# Fitting a minibinder to RimI

A proline, flanked by histidine and serine, marks a loop in the binding site on RimI, the bacterial enzyme that acetylates ribosomal protein S18. The binder is a 64-residue protein with three helices. All structures and outcomes here are computed rather than measured.

Target sequence: MPIVRLGPQDGDRLRTLRLEALRDAPDAFGGTLEDAATRPADDWRRQLVDLATFFAVEEGRDVGMARAARHPSEPGTGELLSMWVAPAARGHGVGDALIAAIVDWARGEGLRRLVLDVGDANGPAVALYARNGFVATGNTGTLPPPRTHVREHQRARTL

Starting binder: MPKTFNEKLSDYSDEQKKDIFNAIKEAYKKGADLDEIKFKTGVKLTPEQKKEFYEAMENYVEER

Co-folded model of the target and the binder:
């Protein structure tokens, strides 16, 4: 179960798995399938430059992803985002391995904290984050339109 | 190539960054009029700057 970091030339690879994730779990992400499906190839390349992107590979197939970036407004804080594990690969420790890769990235970046948002209804993701040291901060919100009915809580981990 | 949200924030103080990020994010989530955006720190953004931050927020959200 290798974790690989994608580079700017992997735009088609990123697009393929991101669209599958949005199709599978449309309420787990800020983005929508409709918007993502219409983005040009150059935008997928830009995303790979701007976001640290990690894929899990199992038996030659991309089975999970997660991304990380510096928080826009909190110095020393990184964001964990876009976590997804394919249904057939769930229960294999893929999410834990992706988190470990992002923690290593964040430490190498000199970050002291990681934050994420997770939907209140997403029990498996909440459990994954809890066992990996992410604790609720008390900050809440929702997904943006058109899914403002989806409630989320922020969780954070000290590095 | 358009600046990311982080790049647009680079010249603001930490308190201003939080203020701008939170205010633009809230306006984006509500679909609010850009003219209605208010800032707690007293930071002044032109209508064009507000529009630029709003567009950068669209990408920020869609990437999440």
């Amino acid at each position: 179960m290798p974790i690989v970091r994608l580079g700017p030339q992997d735009g088609d690879r990123l697009r393929t798995l991101r669209l599958e994730a949005l199709r599978d779990a449309p309420d787990a992400f800020g983005g929508t399938l409709e918007d993502a499906a219409t983005r040009p190839a150059d935008d997928w390349r830009r995303q790979l430059v701007d976001l640290a992107t990690f894929f899990a590979v199992e038996e030659g197939r991309d089975v999970g992803m997660a991304r990380a970036a510096r928080h826009p407004s909190e110095p020393g804080t990184g964001e964990l985002l876009s976590m997804w594990v394919a249904p057939a690969a769930r229960g294999h420790g893929v999410g834990d391995a992706l988190i470990a890769a992002i923690v290593d990235w964040a430490r190498g970046e000199g970050l002291r904290r990681l934050v994420l948002d997770v939907g209140d209804a997403n029990g498996p993701a909440v459990a994954l984050y809890a066992r990996n040291g992410f604790v609720a901060t008390g900050n809440t919100g929702t997904l943006p339109p058109p899914r403002t009915h989806v409630r989320e809580h922020q969780r954070a981990r000290t590095l | 190539m358009p600046k990311t949200f982080n790049e647009k924030l680079s010249d603001y103080s930490d308190e201003q960054k939080k203020d701008i990020f939170n205010a633009i994010k809230e306006a984006y989530k509500k679909g609010a009029d850009l003219d209605e955006i208010k800032f707690k720190t007293g930071v002044k953004l032109t209508p064009e700057q507000k529009k630029e931050f709003y567009e950068a927020m669209e990408n920020y959200v869609e990437e999440r």

Each design mutates the parent, the best binder so far, and is compared with it. Only advantageous changes carry forward.

## Asn6→Ser

Can a shorter polar residue serve in helix 1?

Prediction: The mutation is predicted to be strongly damaging. Binder Asn6 hydrogen-bonds to the backbone of target Arg70 and rests against Pro72, the loop's proline. With serine, which may be too short to reach, the binder cannot be placed reliably.

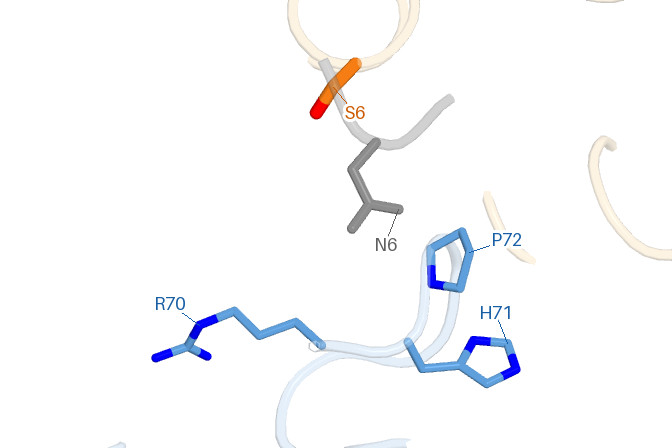
Asn6→Ser overlaid on the parent's pose, with the old side chain gray, the new one orange, and target Arg70, His71 and Pro72 blue. Only one of the repeated predictions is pictured each time, with dashes for its possible hydrogen bonds; some don't hold up in repeat predictions, and the text doesn't count them.

## Asp14→Met

What if an acid in helix 2 becomes hydrophobic?

Prediction: Methionine is predicted to be tolerated. Aspartate grazes target Ser73 and Pro75, whereas methionine settles against Pro75 without evident benefit. The parent keeps Asp14.

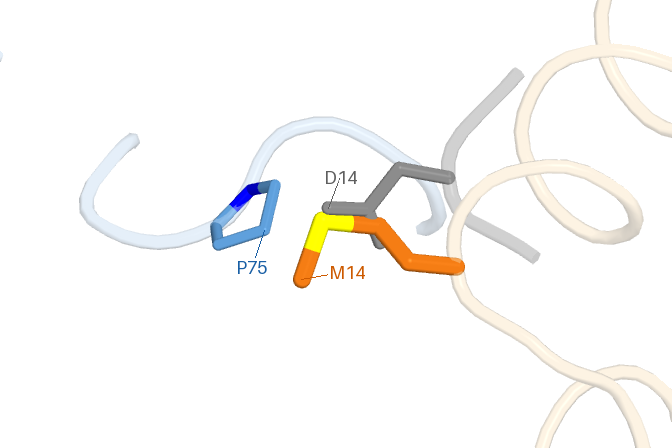
Asp14→Met beside target Pro75.

## Asn6→Met

Does position 6 suit a longer, nonpolar side chain?

Prediction: This change is predicted to be severely damaging. No dependable pose emerges. Since both serine and methionine fail, asparagine's amide probably supplies the reach and chemistry needed at the target's Arg70 backbone.

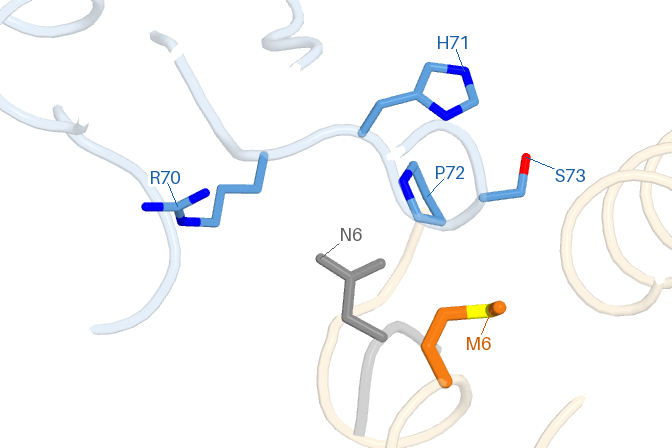
Asn6→Met overlaid on the parent's pose, near target Arg70 through Ser73.

## Glu62→Gln

How does neutralizing an acid in helix 3 fare?

Prediction: Glutamine is predicted to be advantageous, and this design becomes the parent. Binder Glu62 lies near target Asp35, so removing its charge plausibly eases repulsion. Glutamine retains the contacts with target Arg18, Gly31 and Asp35 and adds a hydrogen bond to the Thr32 backbone.

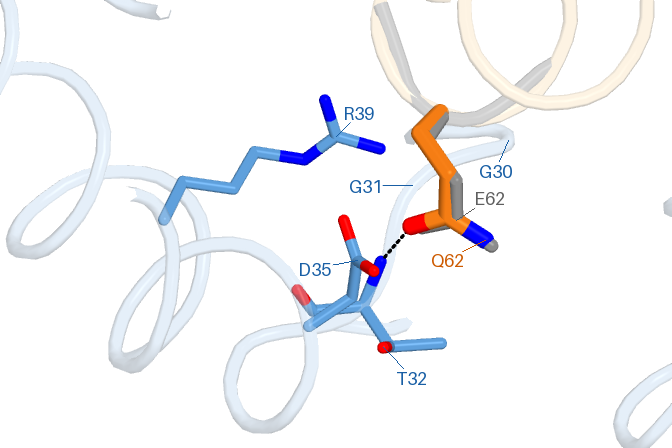
Glu62→Gln among target Gly31, Thr32, Asp35 and Arg39.

## Gln62→Val

Would another uncharged residue do here?

Prediction: Valine is predicted to be strongly damaging. The binding pose becomes uncertain, so neutrality alone is insufficient. Valine cannot form side-chain hydrogen bonds, and its branching may disturb the helix end.

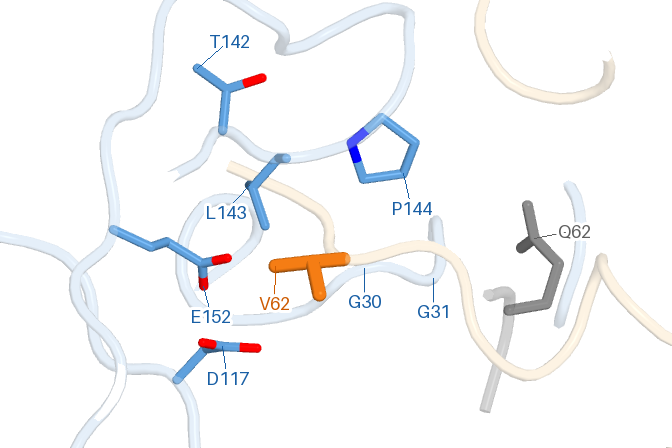
Gln62→Val overlaid on the parent's pose, near target Gly30, Gly31 and Pro144.

## Tyr60→Arg

Can a positive charge replace the aromatic ring at position 60?

Prediction: The swap is predicted to be highly damaging. Binder Tyr60 lies against target Pro72 and Glu79 and hydrogen-bonds to the latter. Arginine could in principle pair with that acid, yet yields no reliable pose, suggesting that ring shape matters.

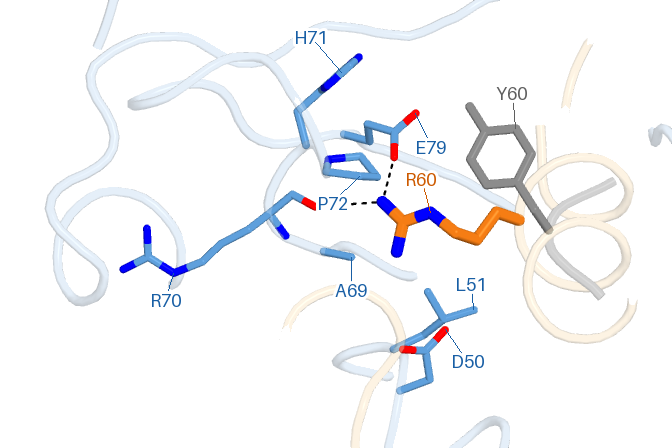
Tyr60→Arg with target Arg70, Pro72 and Glu79.

## Tyr60→His

What about a smaller polar ring?

Prediction: Histidine is also predicted to be highly damaging. The binder's placement is again unresolved, perhaps because histidine cannot span target Pro72 and Glu79 as tyrosine does.

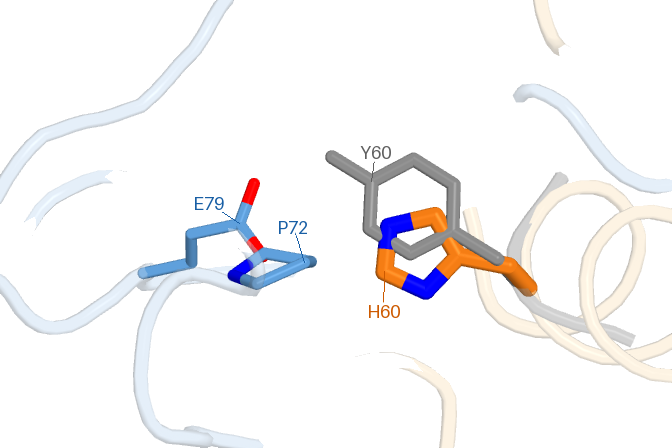
Tyr60→His overlaid on the parent's pose, beside target Pro72 and Glu79.

## Glu58→Lys and Glu63→Leu

What follows from replacing two more acids in helix 3?

Prediction: The pair is predicted to be advantageous, and both carry forward. Position 58 gives up a marginal contact with target Arg39. Leu63 loses the salt bridge to target Arg46 but keeps backbone hydrogen bonds to Arg18, Arg67 and Ser82, and contact with Gln47 and Leu51.

Among other shifts, binder Pro2 bonds to target Arg46 through its backbone, and binder Tyr28 meets target Pro144. Leucine may suit its partly nonpolar surroundings, but neither mutation can be credited alone.

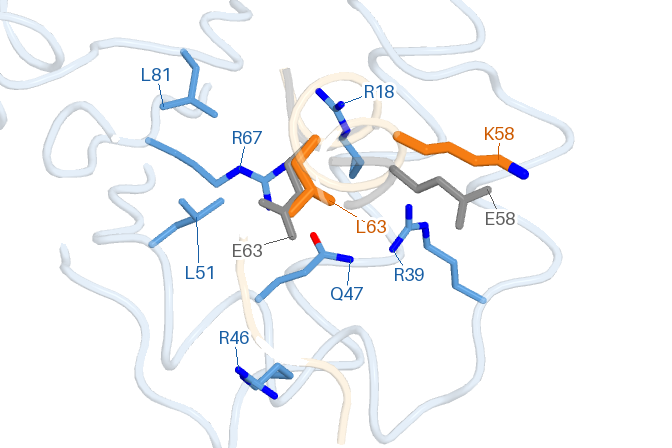
Glu58→Lys and Glu63→Leu with target Arg39, Arg46, Gln47 and Leu51.

## Phe21→Gln and Tyr60→Phe

Can helix 2 trade a ring for an amide while position 60 sheds its hydroxyl?

Prediction: Together these are predicted to be strongly damaging. Binder Phe21 covers target His71, Pro72 and Ser73; glutamine keeps Pro72 and hydrogen-bonds to Ser73 but leaves His71. Phe60 touches target Glu79 and Leu81, losing Pro72 and the Glu79 hydrogen bond. Either mutation could be responsible.

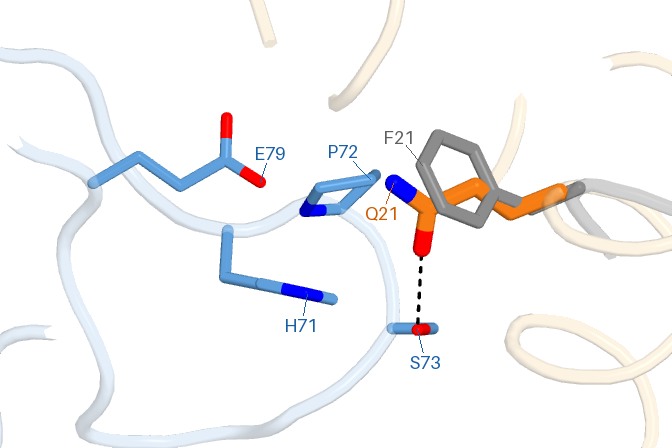
Phe21→Gln near target His71, Pro72, Ser73 and Glu79.

## Met1→Gly

Does the binder's first side chain matter?

Prediction: Its removal is predicted to be tolerated, and Met1 stays. Contact with target Arg46 nearly vanishes, while binder Val61 and Gln62 gain contacts around target Gly30 and Gly31, possibly compensating.

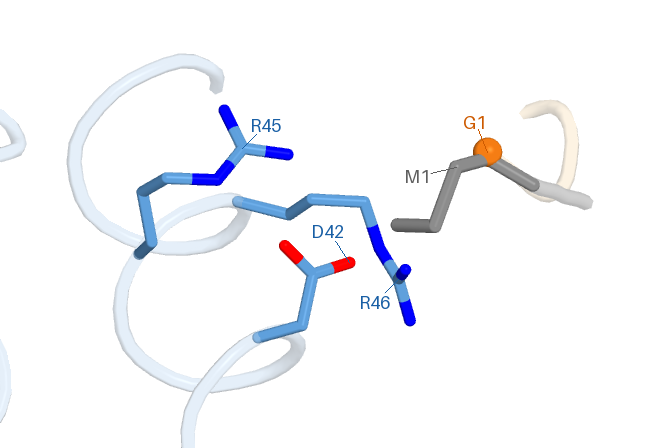
Met1→Gly near target Asp42, Arg45 and Arg46.

## Phe5→Met

How does a flexible chain compare with a ring in helix 1?

Prediction: Methionine is predicted to be strongly advantageous, giving a new parent. Phenylalanine only brushes target Pro72, whereas methionine nestles against it. Flexibility probably lets it follow the proline's nonpolar surface.

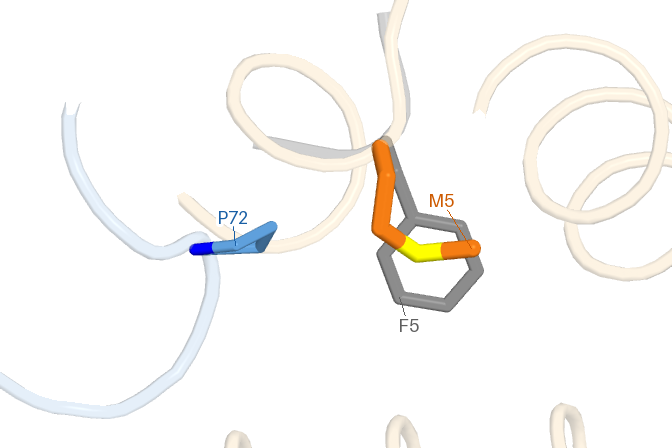
Phe5→Met beside target Pro72.

## Lys17→His and Arg64→Gln

What happens when basic residues change in helix 2 and at the C-terminus?

Prediction: This design is predicted to be severely damaging. His17 touches target Ser73 as lysine does. Gln64 stays against target Leu81 but loses the Glu79 salt bridge, and binder Gln62 rearranges its hydrogen bonds. This comparison cannot separate the two mutations.

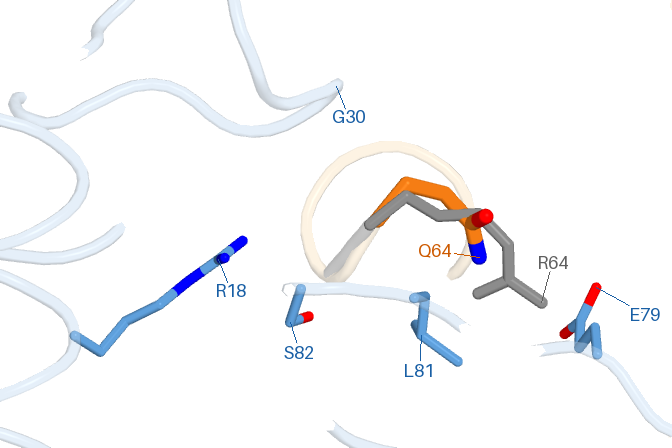
Arg64→Gln with target Arg18, Gly30, Glu79 and Leu81.

## Asp11→Pro

Does stiffening the loop after helix 1 make a difference?

Prediction: Proline is predicted to be tolerated, leaving the parent unchanged. Neither residue makes lasting contact with the target, which may explain the indifference.

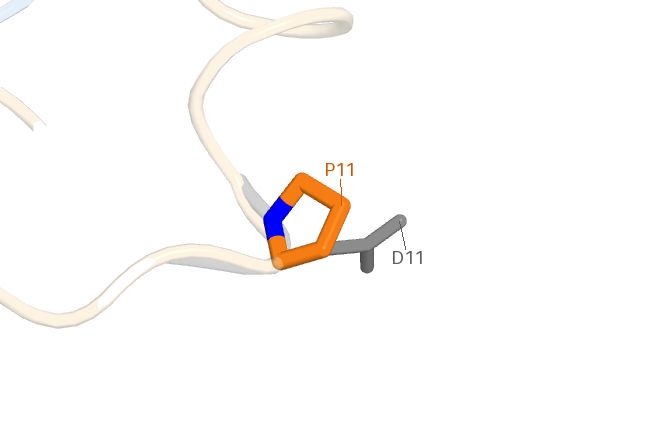
Asp11→Pro, with no target residue close enough to draw.

## Lys18→Arg and Phe21→Tyr

How do two conservative mutations in helix 2 fare?

Prediction: They are predicted to be damaging. The binder's new arginine still touches target Ser73, and its tyrosine still covers target His71, Pro72 and Ser73. The contacts do not explain the decline.

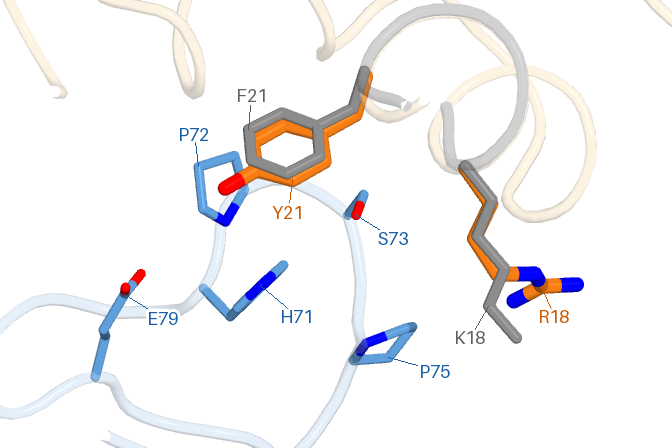
Lys18→Arg and Phe21→Tyr near target His71, Pro72 and Ser73.

## Leu9→Lys and Lys29→Arg

What if helix 1 gains a charge while helix 2 swaps one base for another?

Prediction: The combination is predicted to be strongly damaging. Position 9 loses its contact with target Pro72, and Arg29 touches target Thr142 without lysine's hydrogen bond to that backbone. Binder Asn6 also loses its bond to target Arg70. A loosened grip on the proline loop is plausible, though neither mutation is isolated.

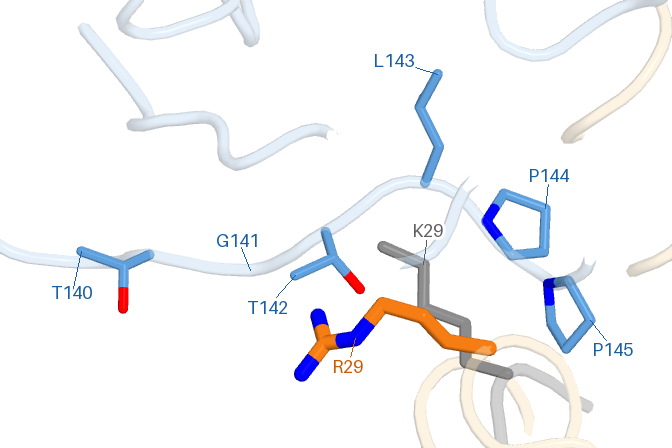
Lys29→Arg near target Thr142, Leu143 and Pro144.

## Arg64→Gln

What does this terminal mutation do alone?

Prediction: It is predicted to be tolerated, and Arg64 remains. Glutamine keeps the backbone bond to target Gly30 while losing the Glu79 salt bridge and the Arg18 and Leu81 contacts. The earlier paired decline therefore probably reflects Lys17→His, alone or in combination.

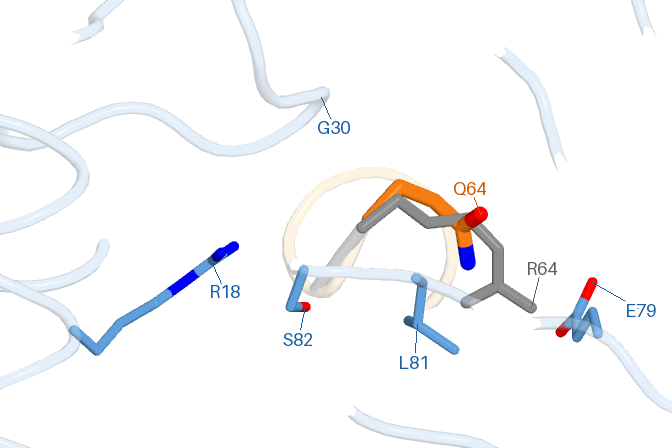
Arg64→Gln beside target Gly30, Glu79 and Leu81.

## Phe21→Trp

Does a larger ring suit position 21?

Prediction: Tryptophan is predicted to be severely damaging. It still covers target His71, Pro72 and Ser73, but binder Asn6 loses its bond to target Arg70, and binder Arg64 switches from target Glu79 to Glu152. The added bulk may nudge the binder out of alignment.

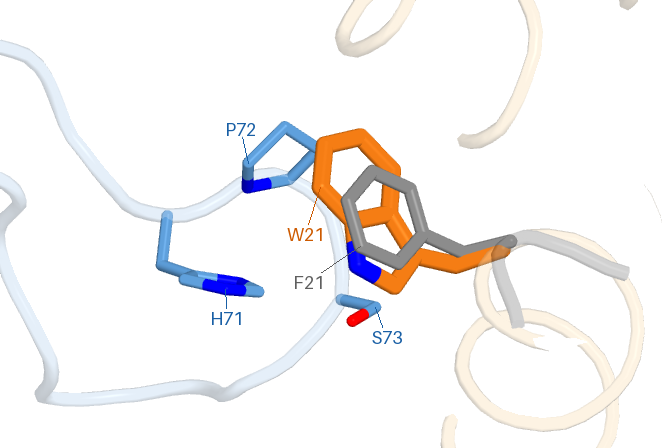
Phe21→Trp against target His71, Pro72 and Ser73.

## Asp11→Gly

What about making the binder's loop more flexible?

Prediction: Glycine is predicted to be tolerated, with no gain to carry forward. Like aspartate and proline here, it has no persistent target contact.

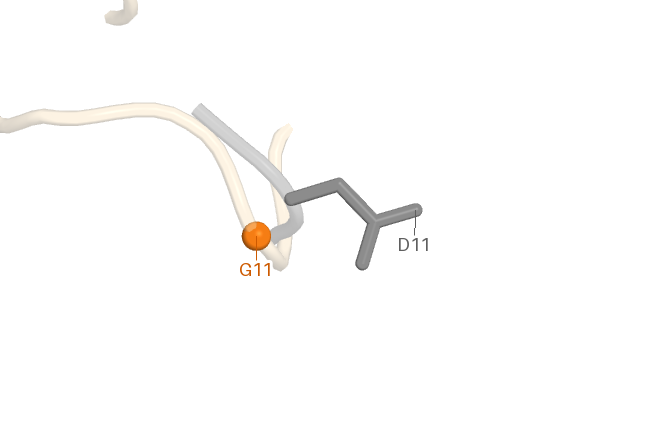
Asp11→Gly, with no target residue near enough to show.

## What the predictions favor

The best design carries Phe5→Met, Glu58→Lys, Glu62→Gln and Glu63→Leu. This set is predicted to be strongly advantageous over the start, with a confidently modelled interface.

Final binder: MPKTMNEKLSDYSDEQKKDIFNAIKEAYKKGADLDEIKFKTGVKLTPEQKKEFYEAMKNYVQLR

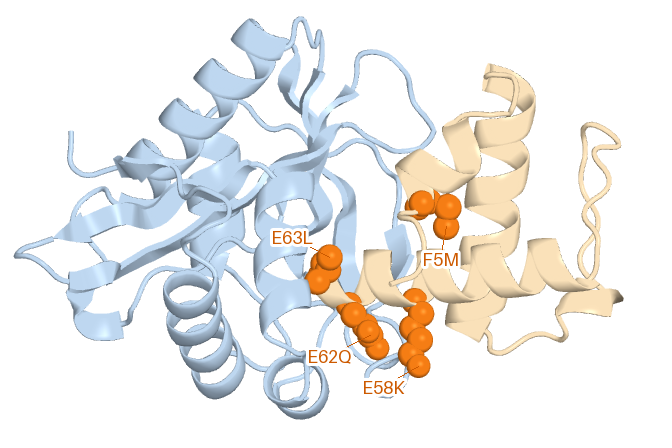
The final complex, with the target pale blue, the binder pale orange, and side chains that differ from the start as orange spheres.

The predictions favor a close, largely nonpolar fit around target Pro72, formed by binder Met5, Asn6, Leu9, Phe21 and Tyr60. Position 5 benefits from a flexible hydrophobic chain, position 6 from an amide reaching the target's Arg70 backbone, and position 60 from tyrosine bonding to target Glu79. Phenylalanine fares best at 21. Keeping binder Leu9, Lys17 and Lys29 is prudent, though that evidence comes from paired mutations.

Near the binder's C-terminus, they favor neutral, polar glutamine at 62, with Lys58 and Leu63 taken together. Backbone hydrogen bonds appear to anchor this end, while the salt bridges at 63 and 64 seem dispensable. Positions 1, 11 and 14 also allow some freedom.

The changes to avoid are an acid or valine at 62, extra bulk at 21, and replacements that sacrifice the combined shape and hydrogen bonding of Asn6 or Tyr60.